# Edits to a minibinder against a FidL-like membrane protein

The target was a FidL-like membrane protein from Enterobacterales.

Target sequence: MKKPIVYMLTLVAVFFIGNTAMHDSEIKDDSPFSCTARYTTQMNDVQISAIIRFIFNNGDGIATLDGSMIDGPGPQKTVSRKVLFKYQRENTSYFLTTTNAITQLDDDSNTDELKKNIPDFYLMKDGTINFGIYPLKQKSYLFTTRKIPFFYCKT

Starting binder sequence: DNVYVEDLEKAIITYSRYGDDLIILVRSKHSPDYLVIVLRQDEDDPNLWYVSVLLRKGGKKKLYDYDFNSLEDALKFIKEAIEKFINQ

Predicted complex (target, then binder):
Amino acid sequence: MKKPIVYMLTLVAVFFIGNTAMHDSEIKDDSPFSCTARYTTQMNDVQISAIIRFIFNNGDGIATLDGSMIDGPGPQKTVSRKVLFKYQRENTSYFLTTTNAITQLDDDSNTDELKKNIPDFYLMKDGTINFGIYPLKQKSYLFTTRKIPFFYCKT
Amino acid sequence: DNVYVEDLEKAIITYSRYGDDLIILVRSKHSPDYLVIVLRQDEDDPNLWYVSVLLRKGGKKKLYDYDFNSLEDALKFIKEAIEKFINQ
């Protein structure tokens, strides 16, 4: 009975499957991408819950912030912002600068109130933000900053 | 959506979901170190699971990617990774 070849192929398959490849992701892909993230923060009695969409395309980008804000006992406000930005990339580090900031029509928030809890990048021209952006398998991204929150951005 | 928080002696663990994907943030109480874990299933092969681990330690960040042939194996790895981070 000649079964050693079958066992060898089975062991190779089990070995390959069982020895999951660890990949040290060094990001060199400059391809355009877009993704959507859910963003929730609670800070200084302010709760913000929003969906953020990013589009990155050859040094230019669009971000939208759509959600709500509750400031302590105050009423819930709708947040709806769109920014156009430029960015520079160094490996996983992205340096974004807002070139135009647009308050959409359904937004009933106040920019001065938002400034206390949301980076100027989302609110005004020349606002900046730095991200570490780590591509994951299947067109998903992990966005990091120096401060919490981090967010998972999915295509 | 649903967020679960475990407040342990050395760390705070936050579990959150994005659709069918599980995101785990482990923050050290005693340093700026953290561990972010993302668990997701392959779009085409229901037995294939991906675990991505972003570790920040000593001011450096590094991403690790792992594949597993079952959810059980992926969850076992995640538990071990969290325990190792907390107990370092």

All structures and binding effects reported here were computed, not measured.

1. The predicted effect of S52D/L54Y on binding was strongly detrimental relative to the starting design. In that design, binder Ser52 and Leu54, both on strand 5, lay against target Leu136 and target Tyr134 and Leu142, respectively. The candidate could not be placed reliably on the target. A charge beside leucine or an oversized ring may have disrupted this nonpolar patch, but the edits were not separated. The starting design remained the current lead.

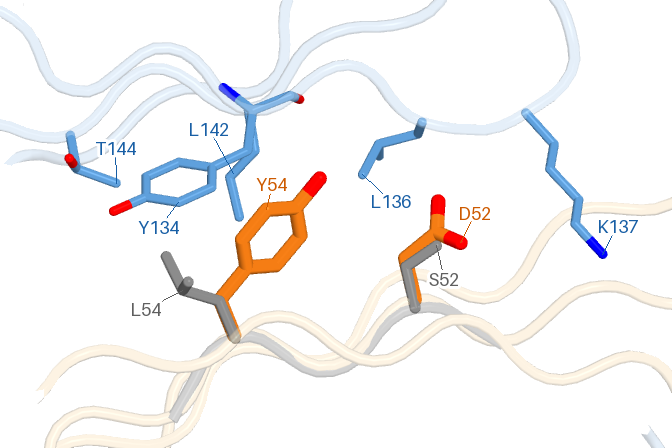
S52D/L54Y overlaid on the earlier pose near target Tyr134, Leu136 and Leu142, with old side chains gray, new ones orange and target residues blue. These views use one predicted model apiece and draw its polar contacts as dashes; the discussion ignores those that don't recur across predictions.

2. The Y50H candidate, built from the current lead, was predicted to be neither stronger nor weaker. Binder Tyr50, on strand 5, had rested against target Lys137 and Gln138, whereas the smaller histidine only grazed Gln138. In the shifted pose, binder Asp65 gained a hydrogen bond to target His23, and binder Tyr66 left target Met22. These changes may have offset one another, and the edit was not kept.

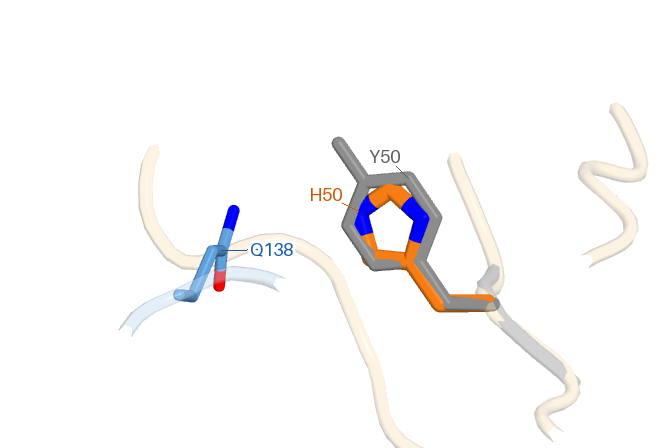
Y50H beside target Gln138, with the old binder overlaid on the new pose.

3. The computed binding outcome for L54Q/D65G, compared with the current lead, was a large loss. Binder Leu54 had contacted target Tyr134 and Leu142, while binder Asp65, on strand 6, had only brushed the target. No dependable pose emerged. Glutamine may have been too polar for the patch, or glycine may have loosened the strand. As in candidate 1, a large loss accompanied replacement of Leu54, although a second edit again obscured the cause.

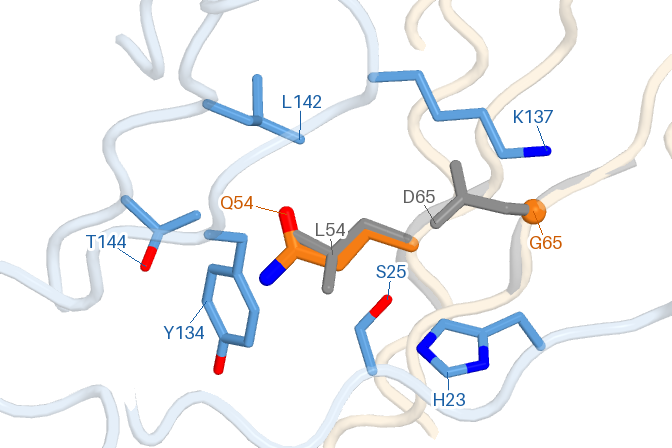
L54Q/D65G overlaid on the earlier pose, with target His23, Tyr134, Lys137 and Leu142.

4. Checked in silico, S52K/Y64M looked like a severe downgrade from the current lead. Binder Ser52 had touched target Leu136, and binder Tyr64, on strand 6, had leaned on target Met22. The modelled complex was too uncertain to assign new contacts. A charged lysine was plausibly a poor neighbor for the target leucine, although removal of the aromatic ring could also have contributed.

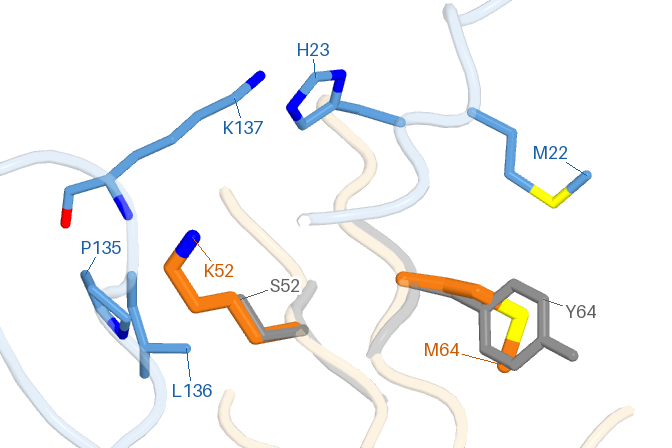
S52K/Y64M overlaid on the earlier pose, with target Met22, Leu136 and Lys137.

5. The binder bearing S52F was predicted to engage the target about as tightly as the current lead. Phenylalanine kept the contact with target Leu136 and also reached Lys137. Binder Arg40 gained hydrogen bonds to target Tyr152 and the Gln138 backbone, and binder Asp65 formed a salt bridge with target Lys137, without net benefit. Position 52 thus accepted bulk, suggesting that any harm from aspartate or lysine there came from charge. The edit was not carried forward.

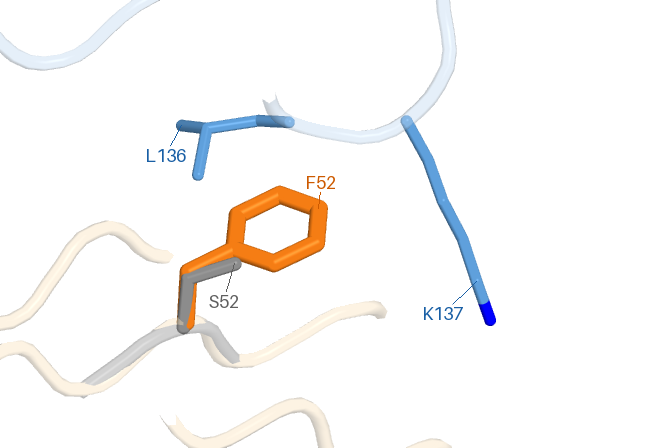
S52F with target Leu136 and Lys137, the old binder superimposed on the new pose.

6. The predicted effect of R40Q/E43D on binding was strongly favorable. Binder Arg40, on strand 4, had hydrogen-bonded to the backbone of target Lys137. Gln40 kept that bond and added bonds to target Ser140 and Tyr152, plausibly because its shorter, neutral amide can both donate and accept. In the adjoining loop, binder Asp43 stayed against target Gln138, as Glu43 had, and the backbones of binder Asp43 and Gln41 now bonded to that residue. The pose moved, and binder Asp42, Tyr66 and Asp67 lost their respective hydrogen bond, packing and salt bridge with target Gln138, Met22 and Lys137. The new polar network probably outweighed these losses, although neither edit was tested alone. This candidate became the current lead.

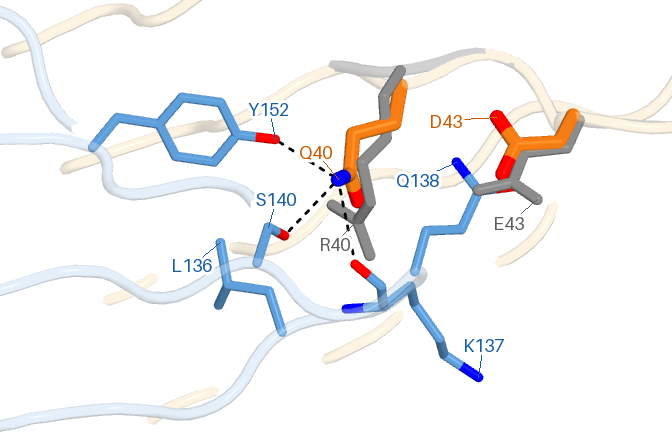
R40Q/E43D with target Lys137, Gln138, Ser140 and Tyr152, the old binder overlaid on the new pose.

7. Built from the current lead, the V38F/D42T candidate was predicted to be much the weaker binder. Binder Val38, on strand 4, had nestled among target Leu136, Leu142 and Tyr152, while binder loop residue Asp42 only skimmed target Gln138. No reliable bound arrangement was found. Crowding by phenylalanine in a space suited to valine was a likely explanation, but a contribution from threonine could not be excluded.

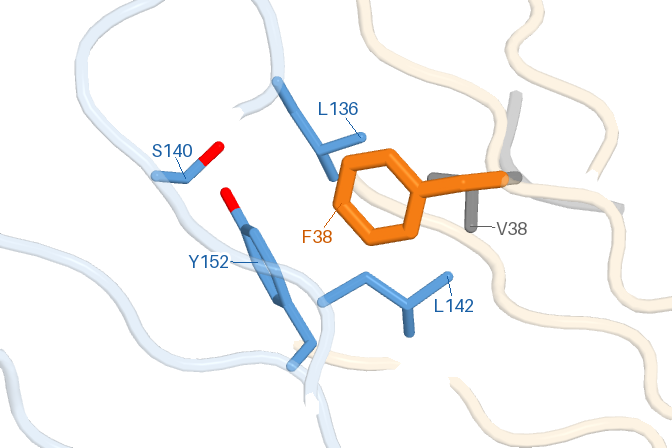
V38F among target Leu136, Ser140, Leu142 and Tyr152.

8. For V53L, the computed outcome against the current lead was a wash. Neither valine nor leucine at this strand 5 position made lasting contact with the target, consistent with a side chain pointing away from the face used by binder Ser52 and Leu54. As the pose shifted, binder Lys61 settled against target Thr144 and binder Arg27 left target Ile148. The edit was dropped.

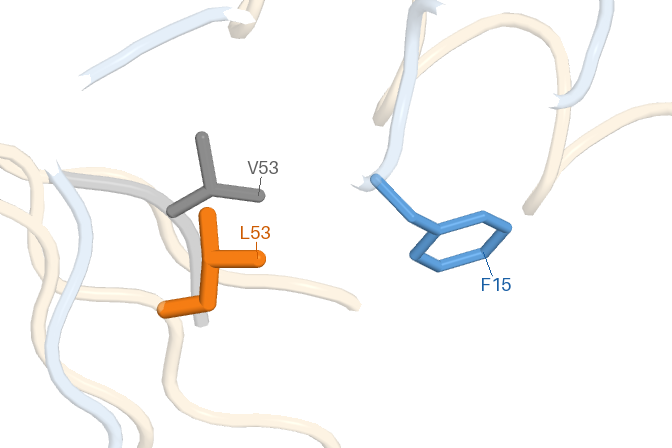
V53L shown with target Phe15.

9. Evaluated in silico, D65L looked like an upgrade in binding. Binder Asp65, on strand 6, had lain against target Lys137, which leucine only grazed, so the local contacts did not explain the gain. The pose changed, bringing binder Leu25 and Tyr34 against target Pro149 and separating binder Arg27 from target Ile148. The benefit may have been indirect, arising from this repositioning or from leucine suiting a strand better than aspartate does. The candidate became the current lead, carrying R40Q/E43D/D65L.

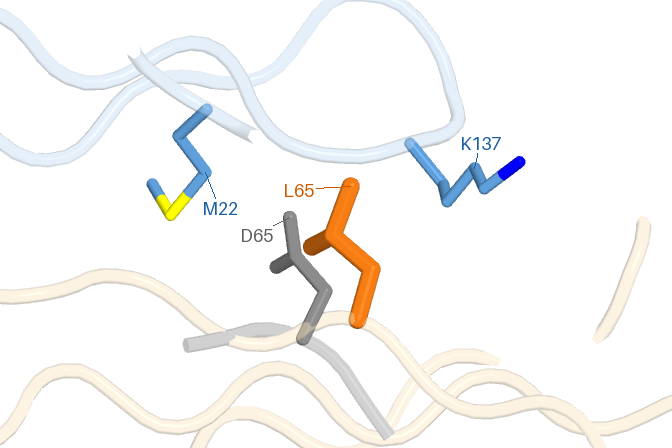
D65L shown with target Met22 and Lys137.

10. The binder bearing Q88V was expected to engage the target as tightly as the current lead. Gln88, the binder's last residue, had made no persistent contact, whereas valine touched target Met8 in an altered pose. A small nonpolar contact from a probably mobile chain end appeared to add little, and the edit was not retained.

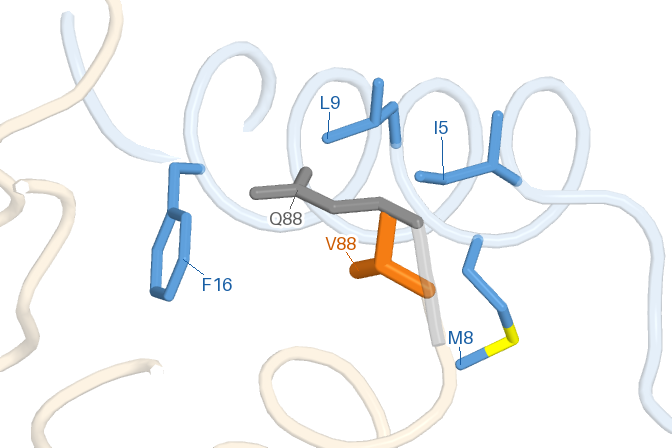
Q88V shown with target Ile5, Met8, Leu9 and Phe16.

11. The modelled effect of K61N/L63F on binding was detrimental. On strand 6, binder Lys61 had stretched along target Tyr134 and Thr144, and asparagine exchanged that packing for a hydrogen bond to Tyr134. Binder Phe63 kept the contacts of Leu63 with target Tyr134 and Leu136 and added target Met22. The pose also shifted, bringing binder Leu54 against target Thr144 and binder Leu65 against target Lys137. The added contacts did not prevent a loss, which could have reflected either the missing lysine packing or a poorer fit of the rigid ring.

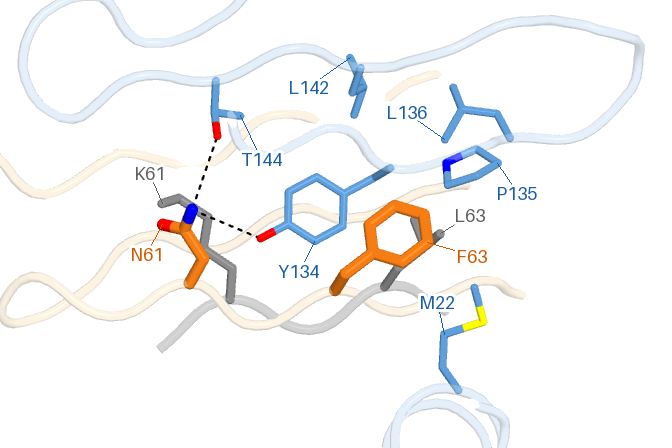
K61N/L63F shown with target Met22, Tyr134, Leu136 and Thr144.

12. The D21I/Q41K candidate, derived from the current lead, was predicted to bind far more weakly. Binder Asp21, on strand 3, had formed a hydrogen bond with target Tyr152 and a salt bridge with target Lys154. Isoleucine could form neither and kept only the packing against Tyr152. In the displaced pose, binder Tyr18 lost its bond to the target Thr36 backbone and its contacts with target Tyr152 and Lys154. New packing at target Ile148 and Phe150 did not compensate. Binder Lys41, on strand 4, preserved the backbone bond to target Gln138, making removal of the aspartate the likelier cause, though an unproven one.

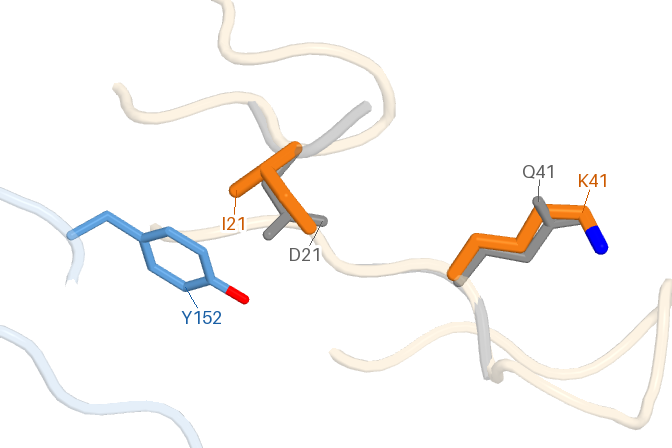
D21I/Q41K with target Tyr152, the old binder superimposed on the new pose.

13. The predicted outcome for D43Y/Q88Y, relative to the current lead, was neither a gain nor a loss. Binder Asp43 had touched and hydrogen-bonded to target Gln138, and Tyr43 did likewise, bonding through its backbone. Such a bond needs no particular side chain, which may explain the tolerance. Binder position 88 made no stable contact before or after. Neither edit was kept.

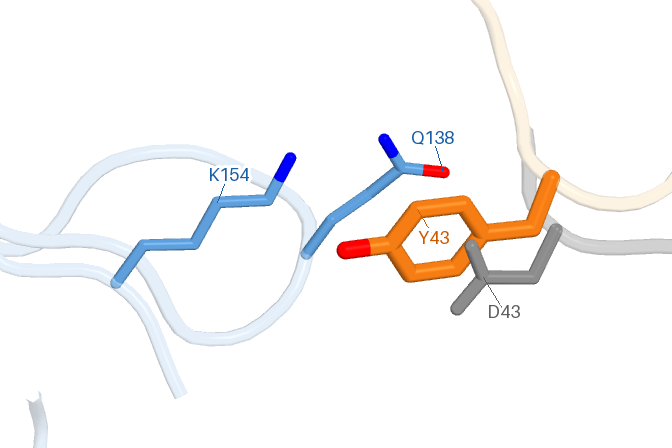
D43Y shown with target Gln138 and Lys154.

14. Checked in silico, K61N/E80K looked equivalent to the current lead. Binder Asn61 lacked the lysine's contact with target Thr144 but both touched and hydrogen-bonded to target Tyr134. Position 80, in the binder helix, stayed off the target with either charge, while binder Lys84 reached target Leu11 as the pose moved. This result cast suspicion on L63F in candidate 11, although compensation by E80K remained possible. The current lead was unchanged.

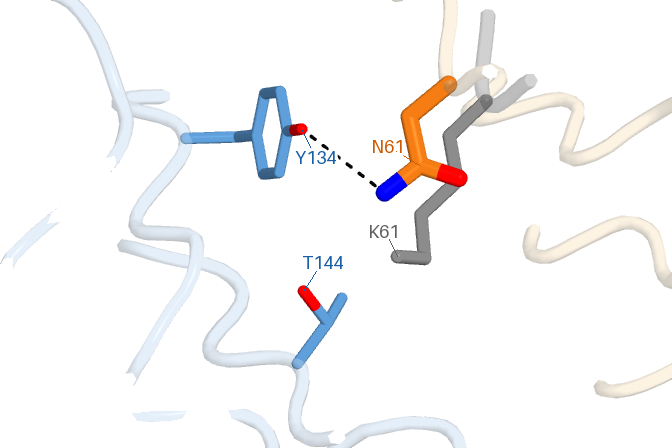
K61N shown with target Tyr134 and Thr144.

15. The binder bearing K62Q was predicted to hold the target about as tightly as the current lead. Binder Lys62, on strand 6, had only brushed target Gly18, and glutamine made similarly faint contact with target Ser25 in a shifted pose. Charge at this peripheral position seemed to matter little, and the edit was not adopted.

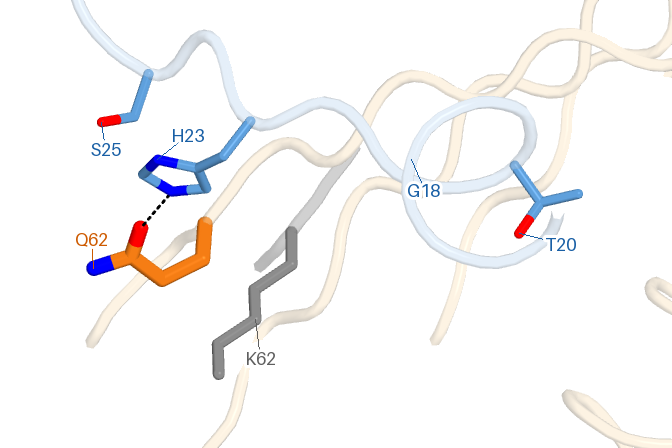
K62Q shown with target Gly18, Thr20, His23 and Ser25.

16. The computed effect of K57L/N69M on binding was neutral. Binder Lys57, on strand 5, had scarcely reached target Phe16, whereas leucine lay against target Leu9 and Val12. Binder loop residue Asn69 had contacted target Met1, but methionine found no steady partner. With the change in pose, binder Tyr66 met target Asn19, and binder Phe77 and Ala81 met target Phe15. Extra packing on this largely hydrophobic N-terminal segment brought no net advantage, and the edits were not kept.

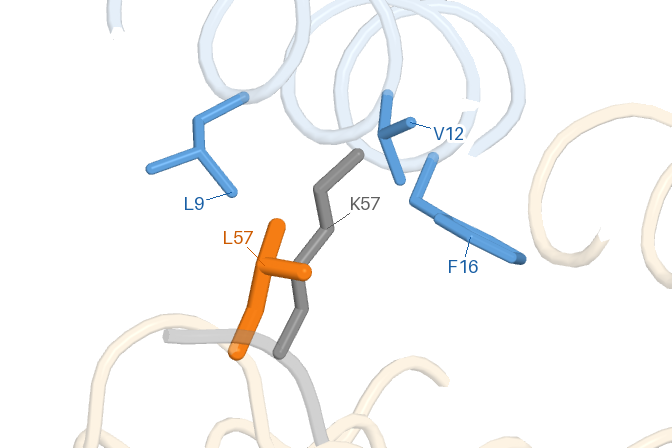
K57L shown with target Leu9, Val12 and Phe16.

The best design overall was candidate 9, carrying R40Q/E43D/D65L. It was predicted to bind far better than the starting design, and its interface was modelled with confidence.

Final binder sequence: DNVYVEDLEKAIITYSRYGDDLIILVRSKHSPDYLVIVLQQDDDDPNLWYVSVLLRKGGKKKLYLYDFNSLEDALKFIKEAIEKFINQ

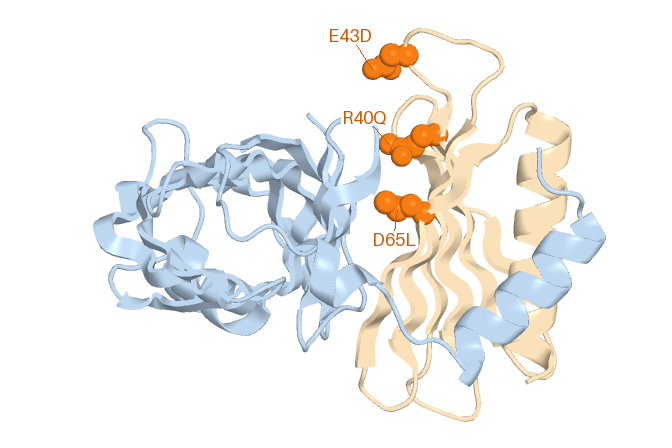
The whole final complex, with the target pale blue, the binder pale orange and the R40Q/E43D/D65L side chains as orange spheres.

Taken together, the predictions favored a binder sheet with a nonpolar center and well-matched polar edges. In the center, binder Val38, Leu54 and Leu63 covered the target patch of Tyr134, Leu136 and Leu142, while binder Ile23, Leu25, Tyr34 and Val36 extended the packing to target Pro149 and Phe150. At the edges, the preferred design had an acid at binder position 21 for target Tyr152 and Lys154, with binder Tyr18 lying against the same residues. It paired binder Gln40, bonded to target Lys137, Ser140 and Tyr152, with an Asp43 loop holding target Gln138. Leucine was favored over aspartate at binder position 65.

The predictions disfavored candidates with aromatic rings at binder positions 38, 54 or 63, a polar residue at 54, a charge at 52 or isoleucine in place of the acid at 21, although each of these cautions rested on paired edits. Binder positions 53, 62 and 88 tolerated the changes tried, and added contact with the target's N-terminal segment offered no predicted gain.